# Side-chain replacements at a nanobody interface with hemerythrin

A helical surface that mixes charged and nonpolar side chains poses a chemical problem: a binder must cover the nonpolar groups while leaving the charges either paired or in water. The target here, hemerythrin from Clostridiaceae, presents such a surface. All structures and outcomes described below are computed, and none has been measured.

Target sequence: MFRWDEVFSCKIARFDEQHRQLFLLANTLLDIIKSDQNADHYDEIVAALNALKDYTVHHFHAEESLMEQYGYPKLMSHRMQHKRFLAKVQEMLDQDVDQNQAEVSMELLTFLADWIQKHIMEVDSQYGAYLNDKGIY

Starting nanobody: QVQLQESGGGLVQPGGSLRLSCAASGSISSYYGVGWYRQAPGKQREPVAISLSNGLITYAEPVKGRFTISRDNAQNKVYLQMNSLKPEDTAVYYCWLMSRNLLGDSWGQGTQVTVSS

A model of the two together, with the target as the first chain:
């Protein structure tokens, strides 16, 4: 269970809302993986994984666009982290999900959860402070 | 940009029910998702229920089993049925459309729900 806490706030309201939605999508995937293990959840797992991936892509573009607009000095470093994350997600999605759906889905979810929490707390908080100095909240 | 208007909020006793409505000024079926957020006093806005175009429906943990999201694509409306309401459900509830592009999501003005004895 991925629980939102105020410690995850980057102090930019729009992005905090988007981060909350990432947590919600991740929890949805977790619930599907944990549901009745005898049932085939392939369609639900694929839907939840694609939702999480698609939303993550849109979220990253929104972050990078705002950072570029206000001249955030670490934009290139932040872009590289986003690019590496998306490449790893795609690599894991290219594995044979339909043959090992529970295993592959849990591995991907664990990676996403660890990355999302660390990235939000350690990296996104830095651009929040920068944007706050520019009057963006 | 599609405009959203919520209705159906109000004062209700614990254990009661409310049904929220959201009317959209344009097609909701062209968006990746539709949903409801809420903001309690002194807290950040949080997701409550989301219905995605790919058929996925998800609920925040505190409302599972009590709230039901539904939509009417032909009339461009989104609904939230709220049952077994608790004081902690007191918040402004916002209708929301998840954009497929980077121009940002669409938000309604919000409707107040107050659960009080």
């Amino acid at each position: 269970m991925f629980r939102w806490d105020e410690v995850f706030s980057c102090k930019i309201a729009r992005f905090d809302e988007q981060h909350r939605q990432l947590f919600l999508l991740a929890n949805t995937l977790l619930d599907i993986i944990k549901s009745d293990q005898n049932a085939d959840h392939y369609d639900e797992i694929v839907a939840a994984l694609n939702a999480l991936k698609d939303y993550t892509v849109h979220h990253f573009h929104a972050e990078e666009s705002l950072m570029e607009q206000y001249g955030y000095p670490k934009l290139m470093s932040h872009r590289m982290q986003h690019k590496r994350f998306l490449a790893k997600v795609q690599e894991m999605l290219d594995q044979d999900v339909d043959q090992n759906q529970a295993e592959v889905s849990m591995e991907l979810l664990t990676f996403l959860a660890d990355w999302i929490q660390k990235h939000i707390m350690e990296v996104d908080s830095q651009y929040g402070a920068y944007l706050n100095d520019k009057g963006i909240y | 940009q599609v405009q959203l208007q919520e209705s159906g909020g109000g004062l209700v006793q614990p254990g009661g029910s409310l049904r929220l409505s959201c009317a959209a000024s344009g097609s909701i079926s062209s968006y990746y998702g539709v949903g409801w957020y809420r903001q309690a006093p002194g807290k950040q806005r949080e997701p409550v229920a989301i219905s995605l175009s790919n058929g996925l429906i998800t609920y925040a943990e505190p409302v599972k089993g009590r709230f039901t999201i539904s939509r009417d694509n032909a009339q461009n409306k989104v609904y939230l049925q709220m049952n077994s309401l608790k004081p902690e459900d007191t918040a402004v509830y916002y209708c929301w459309l998840m954009s497929r592009n980077l121009l940002g999501d669409s938000w309604g003005q919000g409707t107040q729900v107050t659960v009080s004895s």

Numbering is sequential along each chain and follows no antibody scheme. In the starting model, the binder's framework forms salt bridges with target Glu17, Arg20 and Asp31. CDR2 lies against target Leu24, Thr28, Ala47, Ala48 and Ala51, while CDR3 reaches target Tyr55, His58 and His61. Every replacement is in the binder, and each variant is built from and compared with the baseline, the best design up to that point.

## The loops facing target Ala47 to His61

Asn54Tyr/Leu102Ser ranks far lower than the starting design. In the baseline, binder Asn54 hydrogen-bonds to the backbone of target Ala47, and binder Leu102 rests against target His58 and His61. The variant cannot be placed reliably. Either a bulky ring in place of the amide or the loss of nonpolar surface could be responsible.

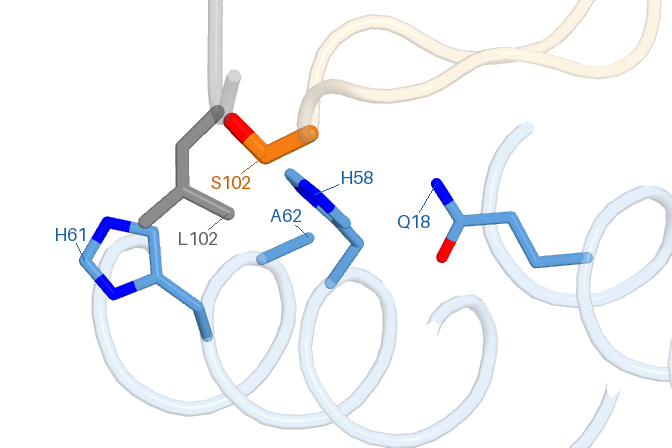
Leu102Ser beside target Gln18, His58, His61 and Ala62, with the old side chain in gray, the new one in orange and target residues in blue. Each close-up shows one of several predicted models, with close polar atoms joined by dashes; the text follows the consensus of the predictions, so the two can differ.

Asn101Arg is predicted to bind much worse. Binder Asn101 only grazes target His58, and with arginine no dependable complex emerges. So slight a contact does not explain the result, although a long cationic side chain may be hard to accommodate here.

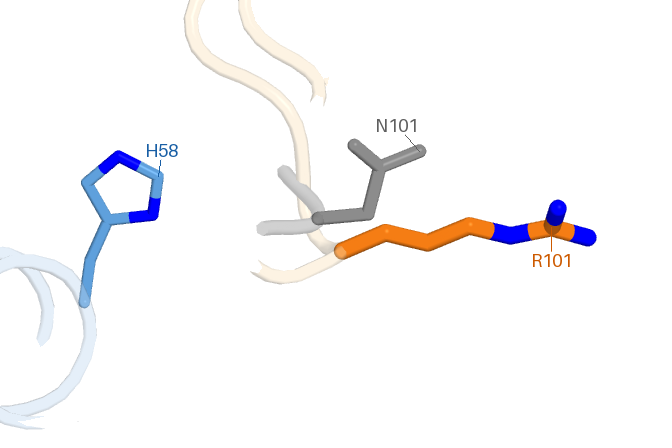
Asn101Arg beside target His58.

With Tyr32Asn/Asn54Ser/Asp105Phe, predicted affinity falls steeply. Binder Tyr32 originally brushes target Asn50, Ala51 and Asp54, binder Asn54 bonds to the target backbone, and binder Asp105 has no persistent partner. The variant's position on the target is uncertain, and the damage cannot be assigned to any one replacement.

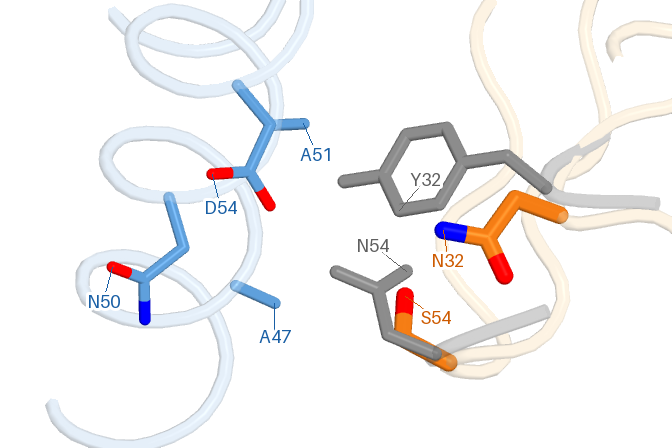
Tyr32Asn and Asn54Ser, superimposed on the baseline pose, near target Ala47, Asn50, Ala51 and Asp54.

Tyr32Lys/Ile57Leu is predicted to bind much better and becomes the baseline. Where tyrosine made only glancing contact, binder Lys32 lies against target Asp54 and forms a salt bridge with it. Binder Leu57 just reaches target Thr28. Hydrogen bonds appear from binder Gln44 to target Arg20 and from binder Asp105 to target His58, while binder Ile50 and Leu102 lose their packing against target Gln21 and His58, respectively. The new charge pair is a plausible source of the gain, but neither replacement is tested alone.

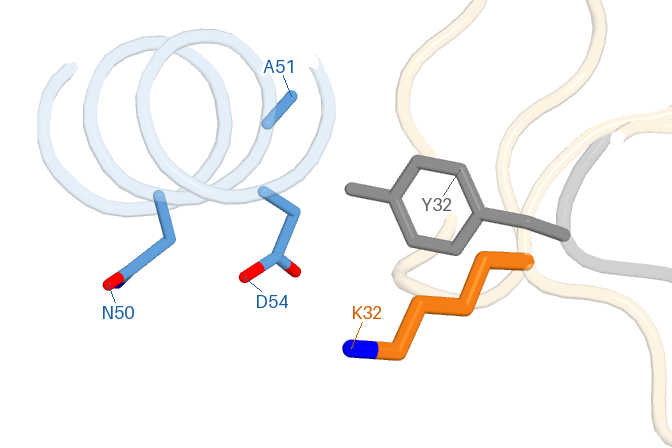
Tyr32Lys beside target Asn50, Ala51 and Asp54.

## CDR3 and the target histidines

Leu103Gly ranks lower. Neither leucine nor glycine holds a lasting contact with the target in this background, so the contacts offer no explanation. Glycine may make the loop more flexible and thus more costly to order.

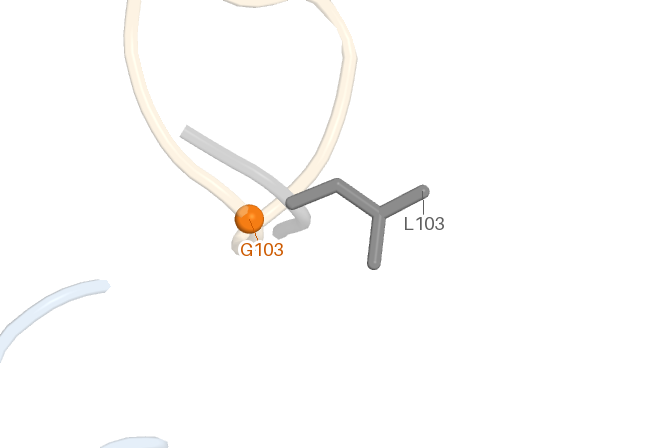
Leu103Gly, with no target residue near enough to be drawn.

Asp105Gly is predicted to be severely damaging. It removes the carboxylate that hydrogen-bonds to target His58, and the binder no longer adopts a well-defined pose. Both the missing bond and the added backbone freedom may contribute.

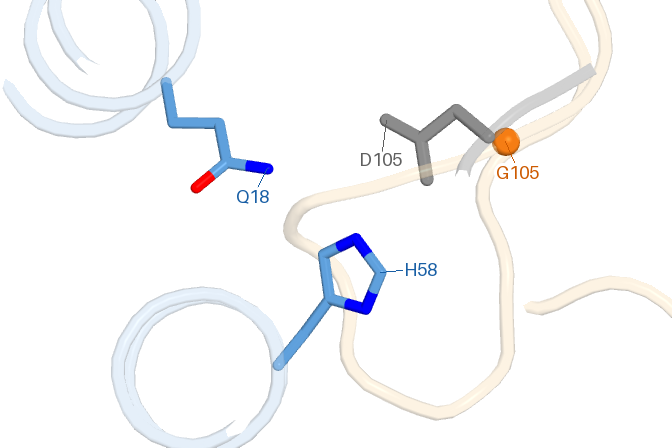
Asp105Gly, superimposed on the baseline pose, near target Gln18 and His58.

With Asp105Glu, predicted affinity rises, and the replacement is carried forward. Aspartate bonded to target His58, whereas the longer glutamate approaches the like charge of target Glu17, which would ordinarily be unfavorable. Meanwhile, binder Tyr37 gains packing against target Glu17, and binder Leu102 leaves target His61 for target Asp54 and Val57. The benefit may therefore come from adjustments around the replaced residue.

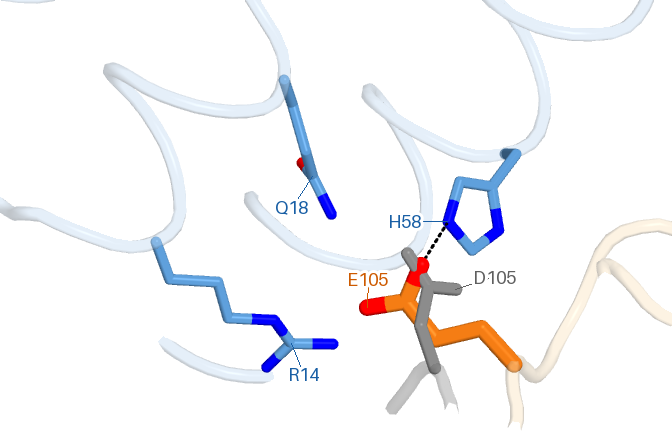
Asp105Glu beside target Arg14, Gln18 and His58.

## CDR2 and CDR3 across the helical face

Leu52Trp/Thr58Ala/Leu102Ile is predicted to be advantageous, and all three replacements enter the baseline. Binder Leu52 packed against target Ala51, whereas tryptophan also spans target Leu25 and Tyr55. Binder Ala58 retains the packing against target Leu24 and Thr28. Binder Ile102 stays on target Asp54 and Val57 and keeps a backbone hydrogen bond to target His58, though it no longer packs there. Binder Lys32 loses packing against target Asp54 but keeps the salt bridge. Broader nonpolar coverage by the indole ring is a reasonable explanation, although its contribution is not isolated.

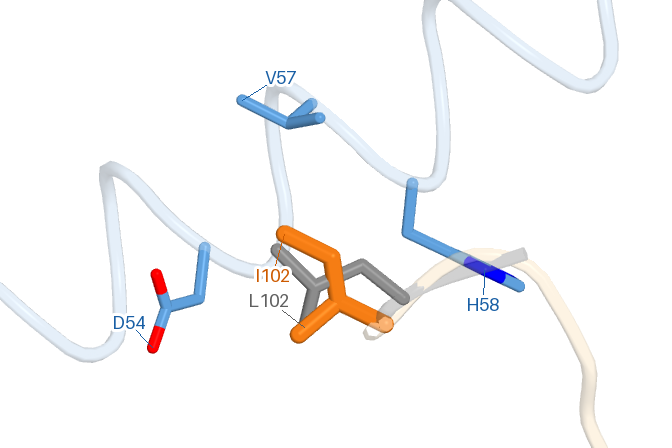
Leu102Ile beside target Asp54, Val57 and His58.

Ile50Gln/Ala58Gln ranks far lower. In the baseline, binder Ile50 lightly touches target Gln21 and Leu24, and binder Ala58 sits against target Leu24 and Thr28. The variant docks differently, with binder Gln50 hydrogen-bonded to target Gln117 and binder Gln58 skimming the target's N-terminal residues. The shift suggests that this pair of long polar side chains fits poorly over target Leu24.

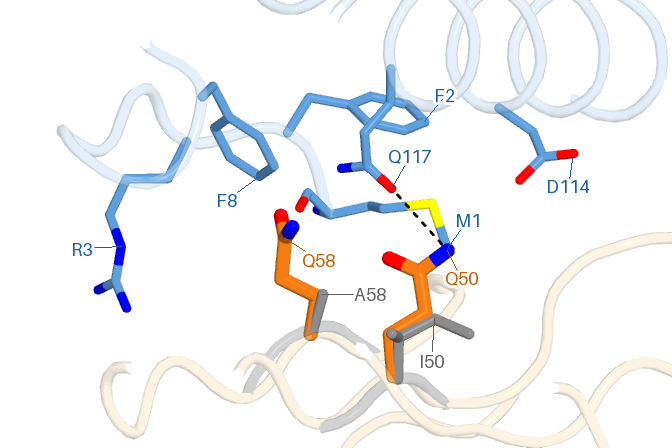
Ala58Gln and Ile50Gln, with the baseline binder superimposed on the new pose, near target Met1, Phe2, Arg3, Phe8, Asp114 and Gln117.

Asn54Asp is predicted to bind far worse. Binder Asn54 both contacts target Ala47 and hydrogen-bonds to its backbone, and the aspartate variant yields no trustworthy placement. Aspartate has nearly the same shape but, when ionized, cannot donate a hydrogen bond. The amide probably serves as a donor to a backbone carbonyl, a reading compatible with the earlier tyrosine and serine variants, whose hydroxyls lie at different distances from the chain.

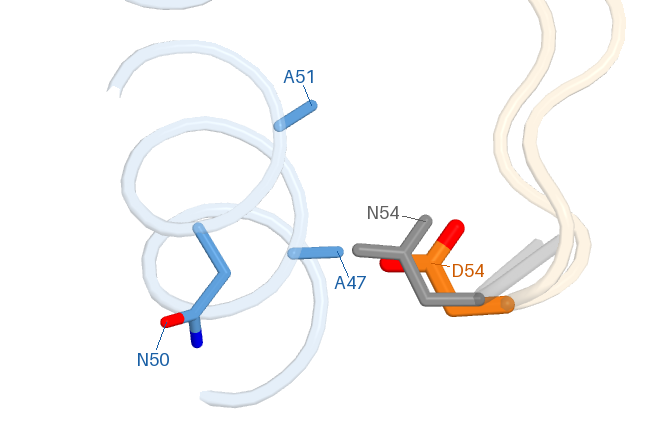
Asn54Asp, superimposed on the baseline pose, near target Ala47, Asn50 and Ala51.

For Leu56Arg/Leu103Val, predicted affinity falls sharply. Binder Leu56 nestles among target Thr28, Ala47 and Ala48, and in this baseline binder Leu103 leans on target His61. The variant has no clear binding mode. Arginine may bring a charge onto a largely nonpolar patch, and valine may fall short of the histidine, but the effects cannot be separated.

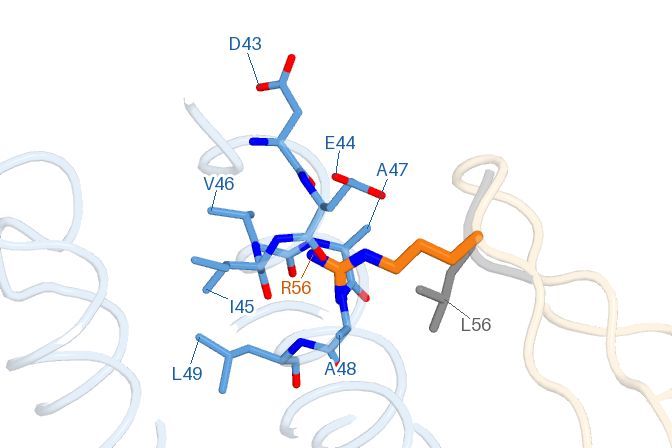
Leu56Arg, superimposed on the baseline pose, beside target residues Asp43 to Leu49.

Arg100Pro/Leu103Gly/Gly104Glu is predicted to be tolerated, ranking about level with the baseline, and is not carried forward. Binder position 100 still lacks a stable contact, and position 104 still grazes target His58. Binder Gly103 exchanges leucine's packing against target His61 for backbone hydrogen bonds to target Arg14 and His58. Binder Ile102 gains target His61 but loses target Asp54 and its bond to target His58. Binder Lys32 regains packing against target Asp54, and binder Glu105 bonds to target Gln18. These exchanges may cancel, and the earlier cost of Leu103Gly appears to depend on the surrounding sequence.

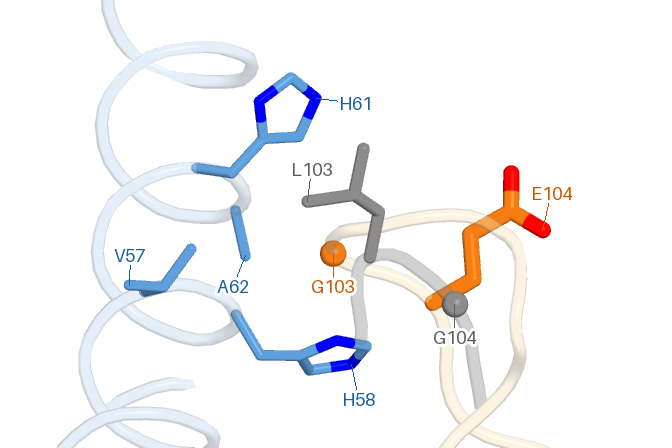
Leu103Gly and Gly104Glu near target Val57, His58, His61 and Ala62.

## CDR2 beside target Gln21, Leu24 and Thr28

Ile50Val is predicted to be strongly damaging. Binder Ile50 makes only marginal contact with target Gln21 and Leu24, yet removing one carbon leaves the complex without a reliable pose. Those contacts do not account for so large an effect, and the side chain may also support its neighbors within the binder.

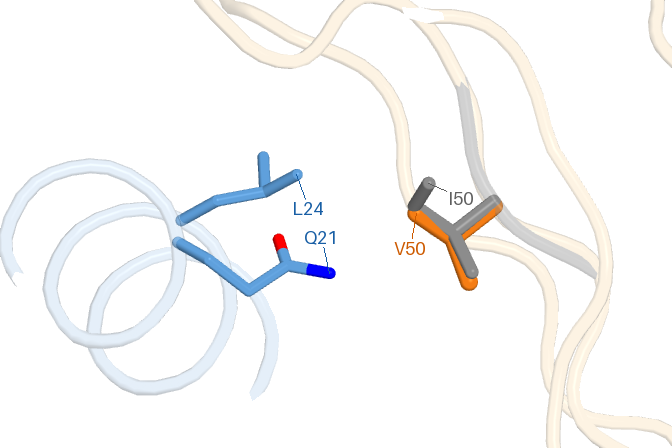
Ile50Val, superimposed on the baseline pose, near target Gln21 and Leu24.

Ile50Leu leaves predicted affinity essentially unchanged, so the baseline keeps isoleucine. Leucine sits more firmly against target Gln21 and Leu24, and binder Tyr37 gains a hydrogen bond to target Gln21. However, binder Glu105 loses the bond to target His58 that it makes in this baseline. Taken with the valine result, this suggests that sufficient nonpolar bulk matters more here than the branching pattern.

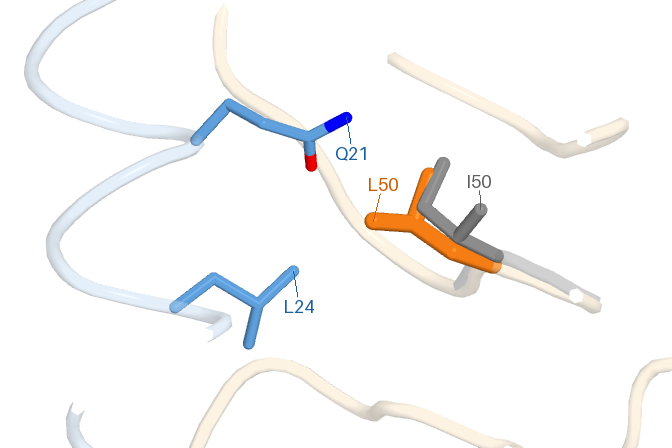
Ile50Leu beside target Gln21 and Leu24.

Leu57Phe ranks much lower. The faint contact of binder Leu57 with target Thr28 disappears, as does the distant hydrogen bond between binder Glu105 and target His58. The local change is too small to explain the outcome, though the ring might alter how the binder seats.

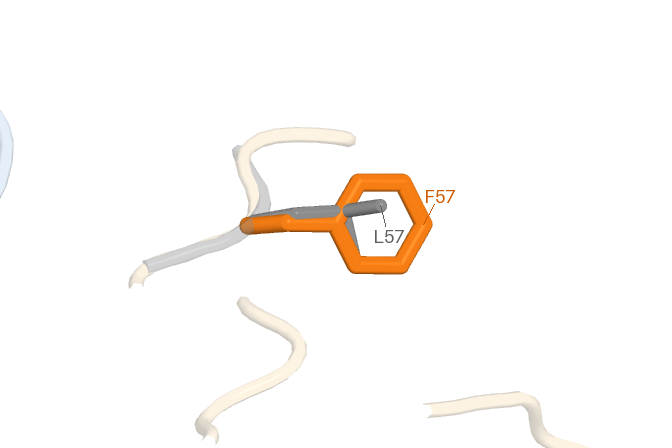
Leu57Phe, with the baseline binder superimposed on the new pose and no target residue near enough to be drawn.

## CDR1 and CDR3 around target Asp54

Lys32Arg is predicted to bind much worse. Binder Lys32 forms a salt bridge with target Asp54, and although arginine preserves the charge, the variant cannot be docked with confidence. Positive charge alone appears insufficient, perhaps because the broad guanidinium group cannot adopt the geometry of lysine's compact ammonium group.

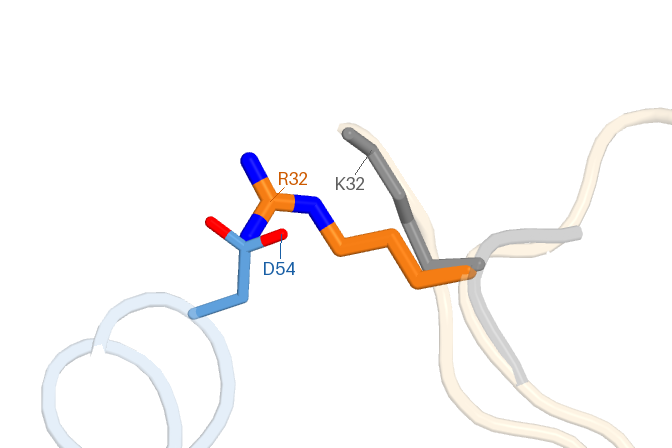
Lys32Arg, superimposed on the baseline pose, near target Asp54.

With Met98Ile, predicted affinity falls a long way. Binder Met98 lies across target Asp54, Tyr55 and His58, whereas isoleucine no longer reaches the aspartate. Binder Ile102 also loses its packing against target Asp54 and Val57, as does binder Tyr37 against target Glu17. A shorter, β-branched side chain probably cannot follow the surface as methionine does.

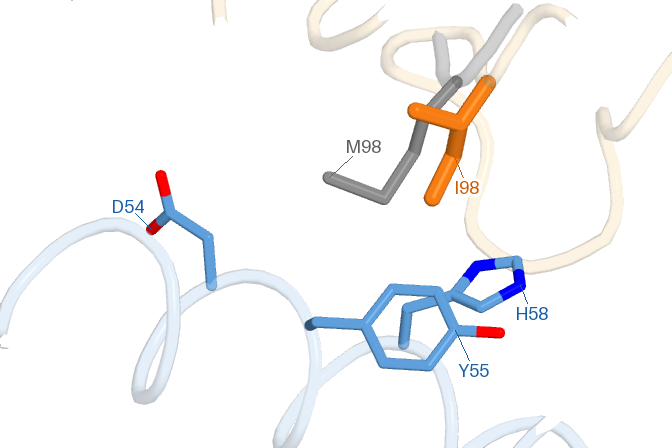
Met98Ile beside target Asp54, Tyr55 and His58.

## The interface as a whole

The best design overall is Tyr32Lys/Leu52Trp/Ile57Leu/Thr58Ala/Leu102Ile/Asp105Glu. It ranks far higher than the starting nanobody, and its interface is modelled with confidence.

Final sequence: QVQLQESGGGLVQPGGSLRLSCAASGSISSYKGVGWYRQAPGKQREPVAISWSNGLLAYAEPVKGRFTISRDNAQNKVYLQMNSLKPEDTAVYYCWLMSRNILGESWGQGTQVTVSS

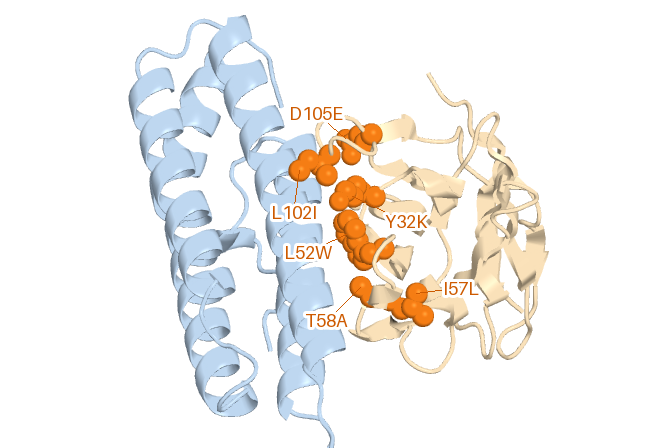
The whole final complex, with the target in pale blue, the binder in pale orange and the side chains that differ from the start as orange spheres.

The predictions favor nonpolar coverage of the helices together with precisely placed polar groups. In the binder, that coverage comes from a broad aromatic Trp52, an aliphatic Leu56, a small Ala58, a flexible Met98 and Ile102, with isoleucine or leucine at position 50 and leucine at 57. The favored polar groups are binder Lys32 opposite target Asp54, binder Asn54 at the backbone of target Ala47, and binder Glu105 near target His58. The binder's framework residues Gln44, Arg45 and Lys64 engage the charged rim, but they are never varied, and the preferences at binder positions 52, 56, 58 and 102 rest on combined replacements.

The predictions disfavor arginine at binder position 32 or 101, valine at 50, aspartate at 54, phenylalanine at 57, isoleucine at 98, glycine at 105, and paired glutamines at 50 and 58. Several of these look conservative, so the modelled site rewards a match in side-chain length, shape and hydrogen-bonding ability as well as in chemical class.